# A helical minibinder on a Porphyromonas polyketide cyclase/dehydrase

The starting design is a 68-residue helical minibinder that lays its first two helices against a largely loop-built surface of a polyketide cyclase/dehydrase from Porphyromonas.

Target sequence: MSDFRSKKVGIDTSCEAVFAKLSNLENLRSLAPLAESKGIEIKDITSDSCSLCVPKVGDIALSVEKRVPHSLIRLVGQTVLTSSLSIEIQLSSEEESSTGLVLLLDADIPFFARMMVEKPLKEGLDKVAEMLTKVQYT

Starting design: NLSEDERRAARRQRAEDLREFRRLMERLAEKKKHRKAIERIVSEFAGTDDPEVMRELLEEARRILRND

In silico complex, binder last:
């Protein structure tokens, strides 16, 4: 079992506003051009699901498993390498009206692939966290 | 293009190919001398949706195991 944490990113808006926006994955559609410029394709978007195509990793099918108001959104998923993958969007209240955001990725990566995908997964996770700061939260 | 039965059969075949892929890669990794081949095959397998290409990659992995 491997886990990866993104860098912590700051969003100049409340946890309530960030949670409201990110709870509906349709709101990620506006990031598609930015994601594509970084080599990541976002597709098949619904309010509860999407697919990400990440270099060297391939398609990651994701769906929302749990929403904890103002605090976290947990997604579960699968790839060609594993059917056991989760991503948590963790929100924390910072100084007045701001939010800290961390992504936690947990995946049961087979031994044969670990060295190949660990670095791309961590780098991708950091890129996604940074992209989430570009969402319009108001 | 494809009928519902054909789509269902294709999904079953893809699931079987994914299981076989993981099995073959684990066996290659046990030999500890095929790292480059594993990296290439995994990258190509993850990068294709074409079932024929997927099965060609499986056969390549089988050939490596047979000749080892």
């Amino acid at each position: 079992m491997s886990d990866f944490r993104s860098k912590k990113v700051g969003i100049d808006t409340s946890c309530e506003a960030v949670f409201a926006k990110l709870s509906n994955l349709e709101n990620l559609r506006s990031l598609a051009p930015l994601a594509e410029s970084k080599g990541i394709e976002i597709k098949d978007i619904t309010s509860d699901s999407c697919s990400l195509c990440v270099p060297k990793v391939g398609d990651i099918a994701l769906s929302v498993e749990k929403r904890v108001p103002h605090s976290l959104i947990r997604l579960v998923g699968q790839t060609v390498l594993t059917s056991s993958l989760s991503i948590e969007i963790q929100l924390s209240s910072e100084e007045e009206s701001s939010t800290g955001l961390v992504l936690l990725l947990d995946a049961d990566i087979p031994f044969f692939a670990r060295m190949m995908v660990e670095k791309p997964l961590k780098e991708g996770l950091d890129k996604v966290a940074e992209m989430l700061t570009k969402v319009q939260y108001t | 293009n494809l009928s519902e039965d054909e789509r269902r059969a294709a999904r079953r075949q893809r699931a079987e190919d994914l299981r076989e892929f993981r099995r073959l890669m684990e066996r290659l990794a046990e030999k500890k001398k095929h790292r480059k081949a594993i990296e290439r095959i995994v990258s190509e397998f993850a990068g294709t949706d074409d079932p024929e290409v997927m099965r060609e990659l499986l056969e390549e992995a089988r050939r490596i195991l047979r000749n080892d």

On the binder's first helix, Leu18 rests on target Val80, while Arg22 lies against target Leu81 and hydrogen-bonds to the backbone of target Thr79 and Val80. Binder Met25, Glu26 and Ala29 gather around target Phe112, joined from the second helix by Ile38 and Val42. Binder Glu39 and Val42 meet Met116 on a target helix, and binder Asp49, in a loop, lies near the like charge of target Asp59.

Every structure and outcome here reflects how a structure prediction model sees the interface, and none is a laboratory measurement. Each variant is made from the reference, the best design up to that point, and compared with it.

## The loop and the helices around target Phe112

D49N leaves predicted binding unchanged. The amide removes the negative charge beside target Asp59, but Asn49 only grazes that residue and target Lys43. Relieving this repulsion seems to count for little by itself, and the starting design remains the reference.

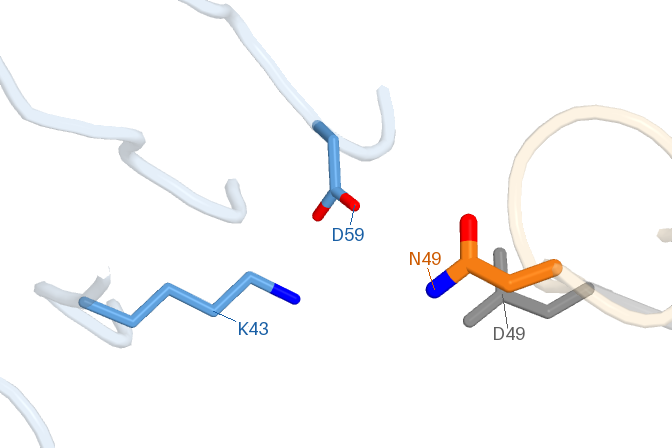
D49N beside target Lys43 and Asp59, with the old side chain gray, the new one orange and target residues blue, as in all the close-ups. In every panel, a dashed line is a polar contact in that particular model; the text counts only contacts that most of the models share.

With A46G, the calculation again shows no preference. Ala46, on the second helix, only brushes target Val57, Gly58 and Val80, so its methyl group may offer little to lose. The glycine variant has no reliable placement, however, which makes the tie uncertain evidence. The reference stands.

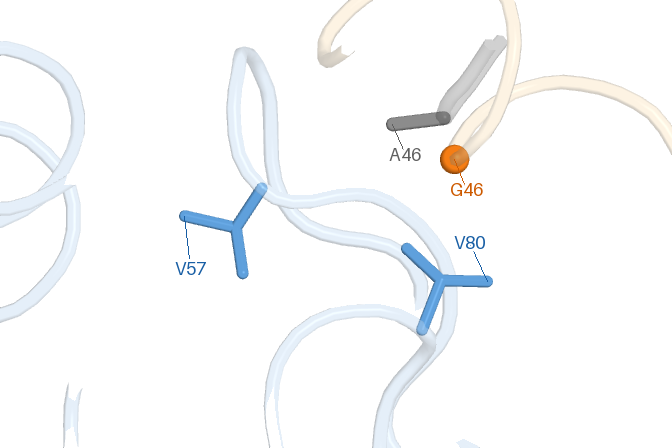
A46G with target Val57 and Val80.

The combination E26K, A29I and V42P gives weaker predicted binding and is set aside. All three original residues touch target Phe112, with Val42 also reaching target Met116, and the variant cannot be positioned with confidence. A charge reversal, added bulk and a proline within a helix are each plausible causes, but they cannot be separated here.

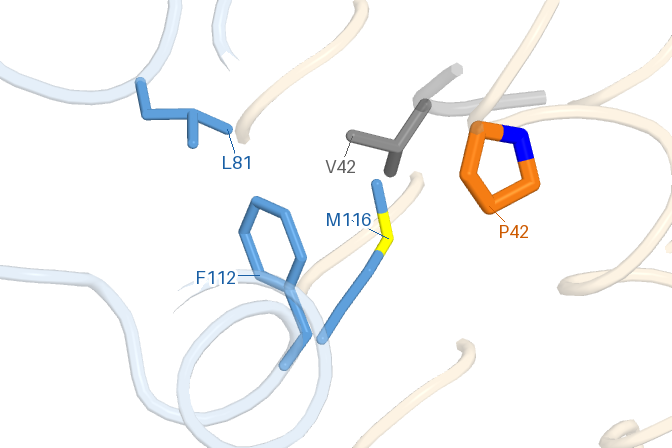
V42P, laid onto the reference pose, with target Leu81, Phe112 and Met116.

R11A makes no appreciable difference to predicted binding. Neither arginine nor alanine at this early position in the first helix keeps a steady contact with the target, which fits the neutral result. Arg11 stays.

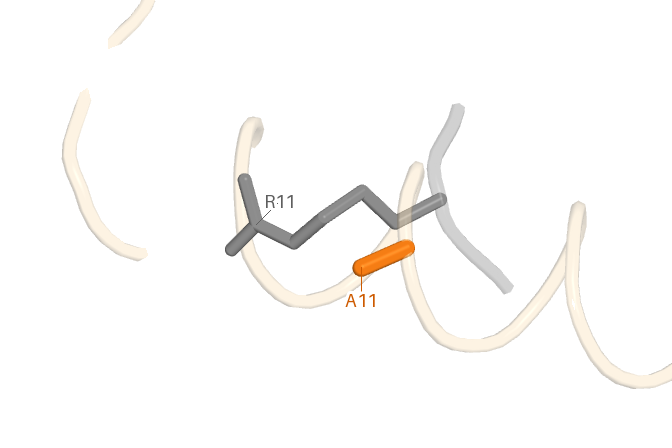
R11A, with no target residue close enough to be drawn.

A29M is disfavored by the calculation. Ala29 sits against target Phe112, and with methionine there the binder has no dependable pose. The space beside the aromatic ring probably suits a short side chain, so alanine is retained.

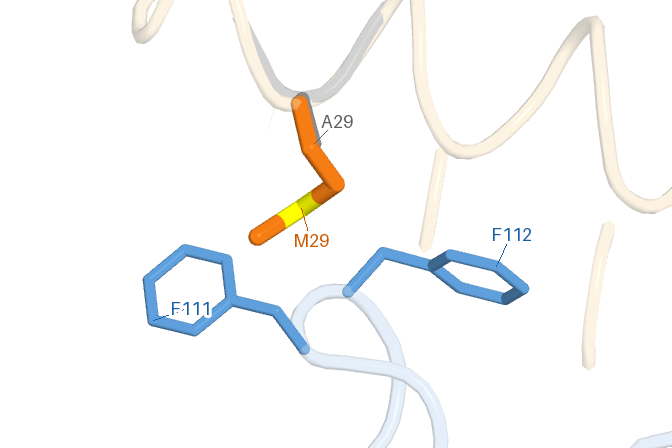
A29M, laid onto the reference pose, with target Phe111 and Phe112.

## The flanks of target Val80

Predicted binding is stronger with F45M. Phe45, on the second helix, has no lasting contact with the target, whereas Met45 settles against target Val80. A flexible nonpolar chain can plausibly reach the valine where a rigid ring cannot. This variant becomes the reference.

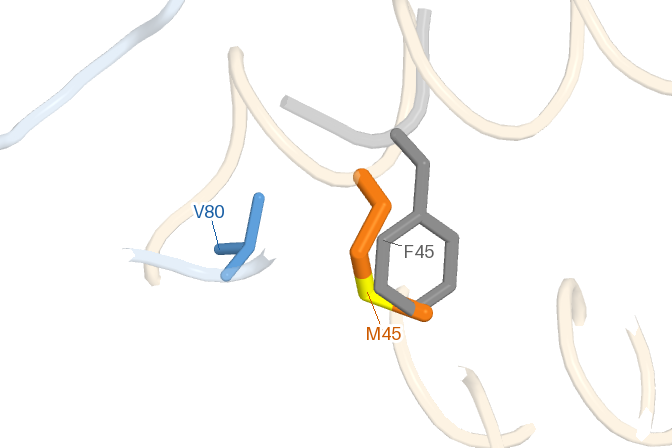
F45M with target Val80.

Together, L18A, V42A and D49E are neither favored nor disfavored by the calculation. Though smaller, Ala18 still meets target Val80, and Ala42 still meets target Phe112 and Met116. Glu49 forms a salt bridge with target Lys43 but remains close to the negative charge of target Asp59.

Elsewhere, binder Phe21 picks up target Phe112, while binder Arg22 trades its backbone hydrogen bond to target Leu81 for one to Thr82 and comes to lie against target Ser83. Gains and losses may cancel, and none of these mutations is carried forward.

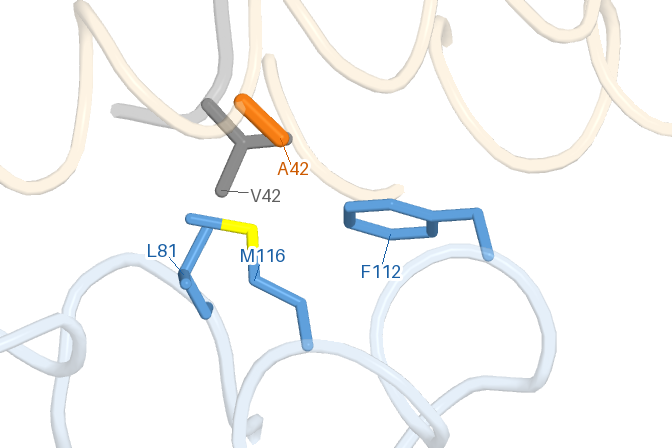
V42A with target Leu81, Phe112 and Met116.

## The middle of the first helix

R22A makes predicted binding much weaker. In the reference, Arg22 hydrogen-bonds to the backbone of target Thr79, Val80 and Leu81 and lies along Leu81 and Thr82. Loops often leave backbone carbonyls exposed, and arginine's guanidinium group is well suited to engaging them. Alanine has neither the reach nor the side-chain donors, which likely explains why no convincing pose remains. Arg22 is kept.

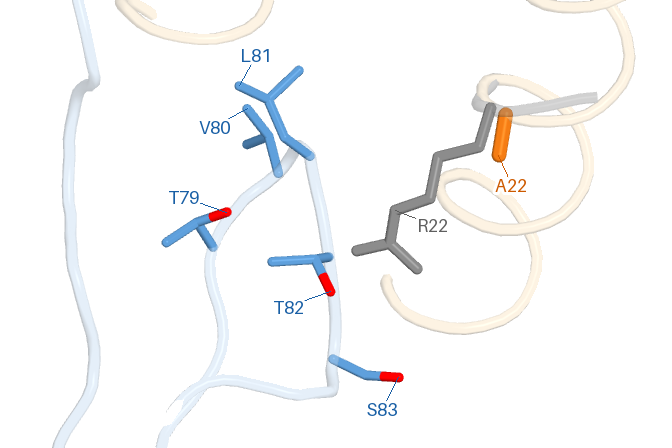
R22A, laid onto the reference pose, with the target loop from Thr79 to Ser83.

The calculation strongly disfavors M25V, E39Y and D49K in combination, and the reference holds. The mutations alter the side chains that meet target Phe112 and Met116 and reverse the charge near target Asp59. Lysine might be expected to complement that aspartate, but the variant has no trustworthy placement in which to judge it, and no single mutation can be blamed from this result.

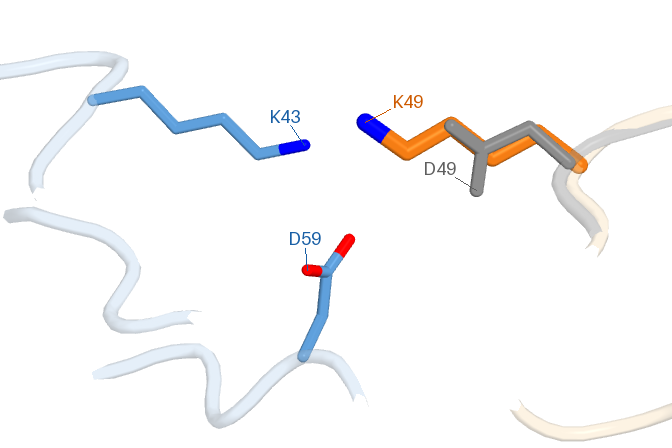
D49K, laid onto the reference pose, with target Lys43 and Asp59.

A variant carrying R22V, I38V and G47A has weaker predicted binding and is dropped. The binder takes a different pose, with Val22 against target Pro110 instead of the loop that arginine engages. Val38 still touches target Phe112, and position 47 has no steady contact as either glycine or alanine. Given R22A, the missing arginine is the likeliest cause, though it is not isolated.

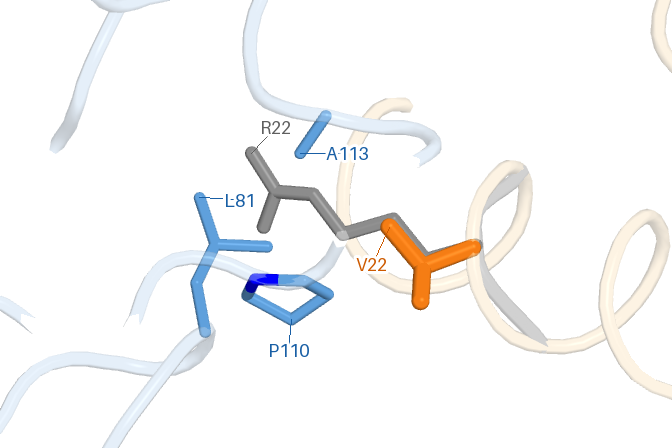
R22V with target Leu81, Pro110 and Ala113, the reference binder laid onto the variant's pose.

For F21N, R22Q and E39D, predicted binding is far weaker, so the reference is unchanged. Originally Phe21 skims target Val80, Arg22 holds the loop backbone and Glu39 rests on target Met116, but the variant's position is uncertain. Glutamine can donate hydrogen bonds, yet it is shorter than arginine and uncharged. The loss of the aromatic ring or the shortening at position 39 could also contribute.

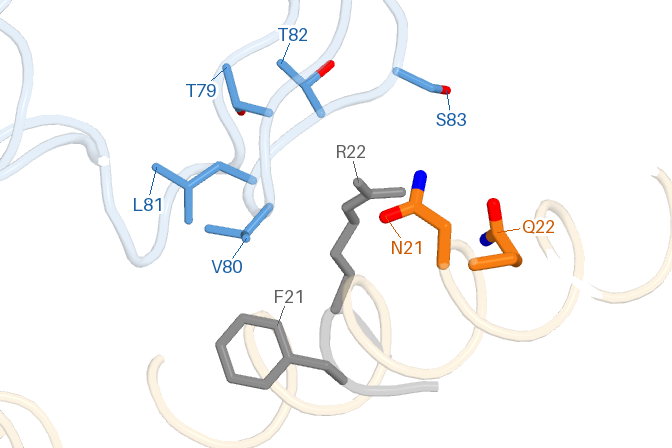
R22Q and F21N, laid onto the reference pose, with target Thr79 through Ser83.

F21M alone is strongly disfavored by the calculation and yields no reliable pose. Phe21 makes only glancing contact with target Val80, so its target contacts do not explain a loss this large. The ring may support the packing of the binder's own helices, and it is retained.

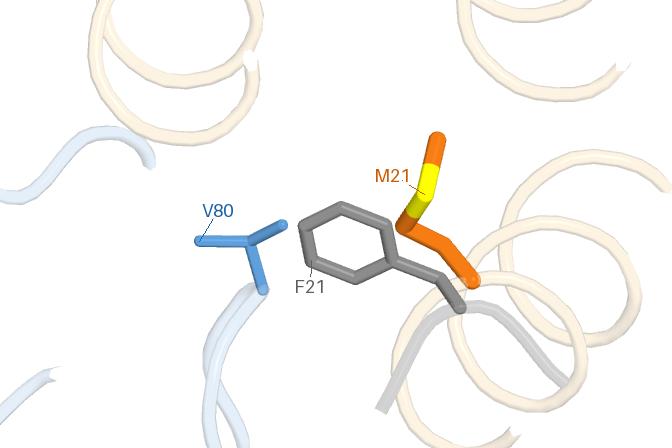
F21M with target Val80.

## The second helix

A46V is favored by the calculation. Where alanine merely brushes target Val57, Gly58, Asp59 and Val80, valine fits against target Val57, Val80 and Leu81. Its branched side chain appears to fill a nonpolar gap between the target's strand and loop. The new reference carries both F45M and A46V.

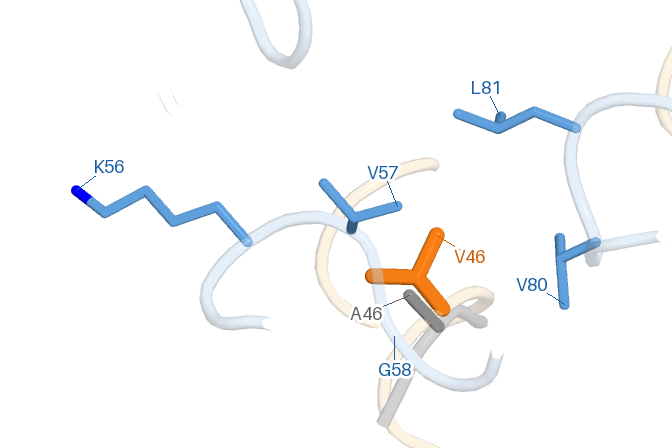
A46V with target Lys56, Val57, Gly58, Val80 and Leu81.

On its own, V42P leads to much weaker predicted binding. Pro42 keeps contact with target Phe112 but loses Met116, and the binder shifts. Binder Arg22 gives up its backbone hydrogen bonds to target Thr79 and Leu81, along with its contact with Thr82.

New contacts do not make up for this, although binder Arg11 forms a salt bridge with target Glu41, binder Arg19 meets target Val80 and binder Phe21 meets target Phe112. Since alanine at position 42 was tolerated in an earlier combination, proline's distortion of the helix is a likelier cause than side-chain size. Val42 stays.

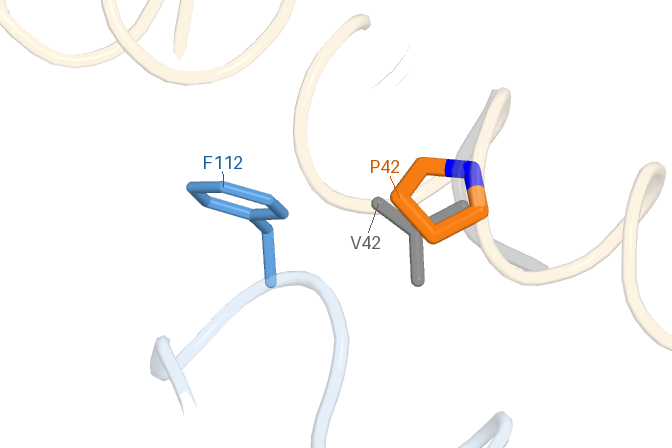
V42P with target Phe112, the reference binder laid onto the variant's pose.

## The target loop and its surroundings

The calculation heavily disfavors R22L, and the mutation is discarded. Leucine could in principle mimic the nonpolar stretch of arginine that lies along target Leu81 and Thr82, but its side chain cannot hydrogen-bond to the loop backbone. No dependable pose emerges, suggesting that nonpolar bulk is not enough here.

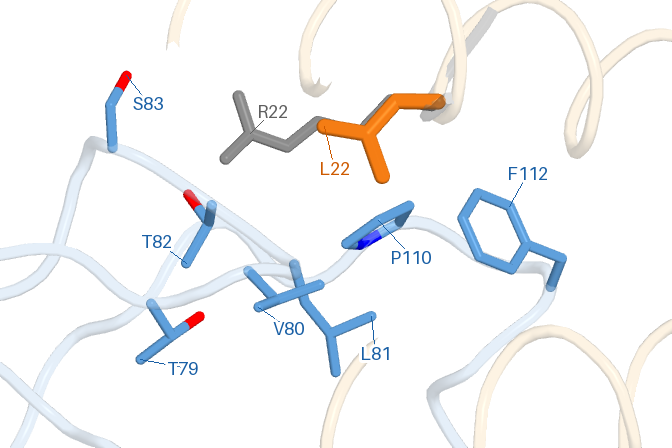
R22L, laid onto the reference pose, with target Thr79 through Ser83, Pro110 and Phe112.

Predicted binding is also far weaker with F21Y, R22T and M45D, and none is adopted. In this reference Phe21 and Met45 both rest on target Val80, while Arg22 engages the backbone around it. The variant, which cannot be placed reliably, adds a hydroxyl and a charge to those nonpolar contacts and puts a short threonine in place of arginine. Any of these could be costly.

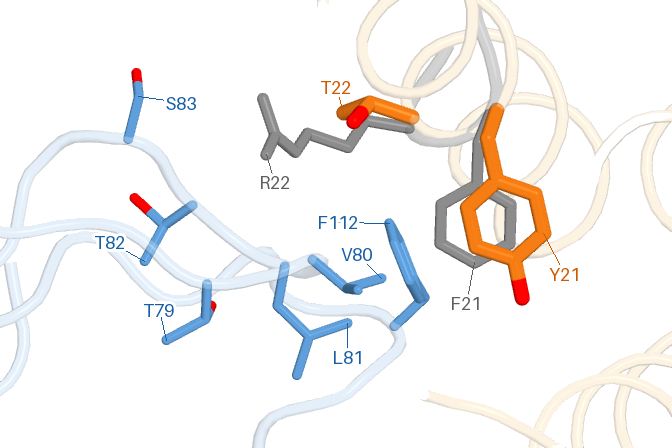
R22T and F21Y, laid onto the reference pose, with target Thr79 through Ser83 and Phe112.

V46Q results in weaker predicted binding. Gln46 gains a hydrogen bond to the backbone of target Val57 and still touches target Val57 and Val80, but it loses Leu81. In this nonpolar spot, the hydrogen bond apparently does not repay the loss of valine's compact fit, so Val46 remains.

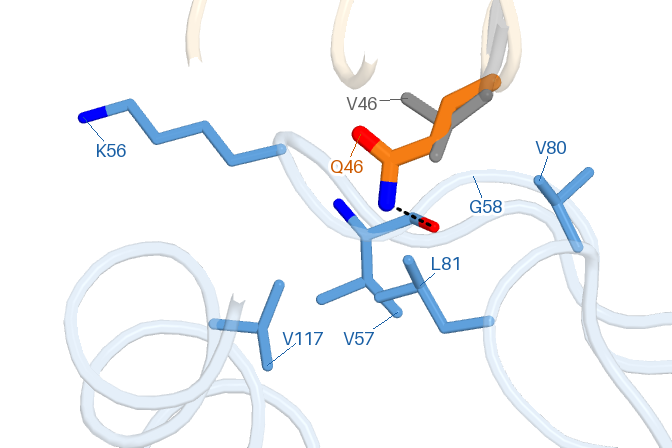
V46Q with target Lys56, Val57, Gly58, Val80, Leu81 and Val117.

Taken alone, M25V is strongly disfavored by the calculation. Met25 reaches target Phe112, and with valine the binder has no credible placement. The shorter, branched side chain probably cannot follow the ring as methionine does, and it is also less suited to a helix. This mutation could by itself account for the earlier result with E39Y and D49K. Met25 is kept.

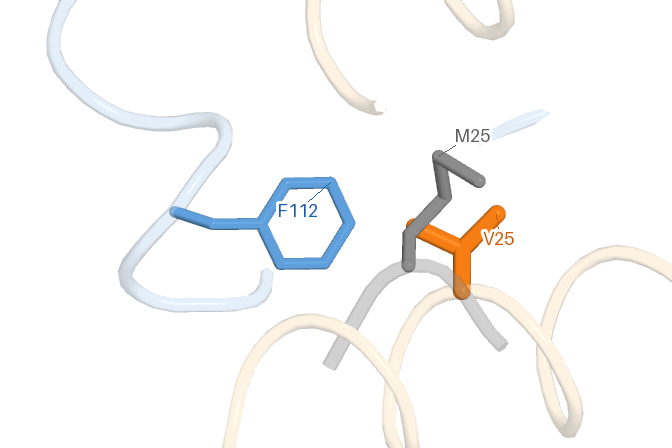
M25V with target Phe112.

Combining L18A, D49N and M54R gives stronger predicted binding, and the variant becomes the reference. Ala18 preserves the contact with target Val80, and Arg54 on the third helix now reaches that valine too, where methionine had no steady contact. Asn49 removes the negative charge near target Asp59, which forms a new salt bridge with binder Arg14. Meanwhile, binder Arg22 loses its hydrogen bond to target Leu81, and binder Val46 loses target Val80.

Removing the loop's charge may make the salt bridge easier to form, and the smaller Ala18 may leave room for Arg54. D49N alone was neutral in the starting design, however, and no variant isolates the other two, so the gain belongs to the set.

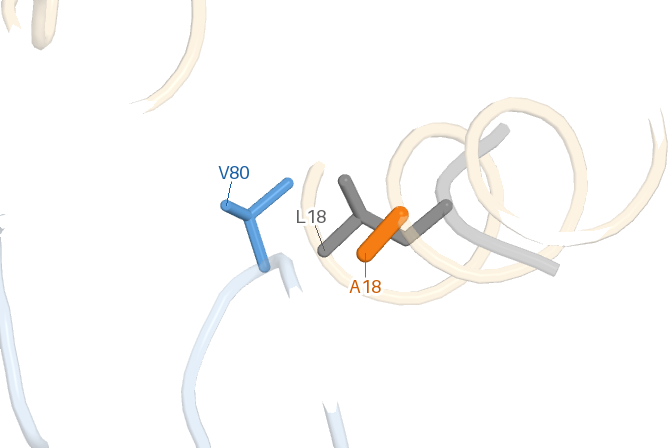
L18A with target Val80.

## The interface as a whole

The best design overall carries L18A, F45M, A46V, D49N and M54R. Its predicted binding is much stronger than that of the starting design, and its interface is modelled with confidence.

Final design: NLSEDERRAARRQRAEDAREFRRLMERLAEKKKHRKAIERIVSEMVGTNDPEVRRELLEEARRILRND

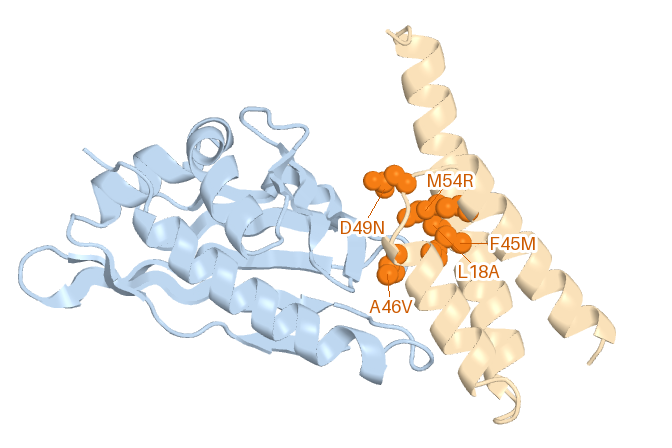
The whole final complex, with the target pale blue, the binder pale orange and the side chains that differ from the start as orange spheres.

The predictions favor a binder that grips the target loop from Thr79 to Thr82 and covers target Phe112. At the loop they favor arginine at binder position 22, hydrogen-bonded to the backbone, with Phe21 beside it. Flexible, nonpolar Met45 suits target Val80, and compact, branched Val46 suits target Val57 and Leu81. Ala18 and Arg54 complete the surroundings of Val80 and are favored as a set with neutral Asn49, in a design where binder Arg14 pairs with target Asp59.

Around target Phe112, the calculation prefers long, flexible Met25 and small Ala29, which in the final model leans on target Phe111. Binder Glu26, Ile38, Glu39 and Val42 cover the rest of the Phe112 and Met116 patch, though their individual side-chain requirements are less well established.

The predictions argue against replacing Arg22, exchanging the ring at position 21 for methionine, shortening Met25 to valine or enlarging Ala29. They also disfavor proline in the second helix at position 42, and glutamine at position 46 even when it gains a hydrogen bond.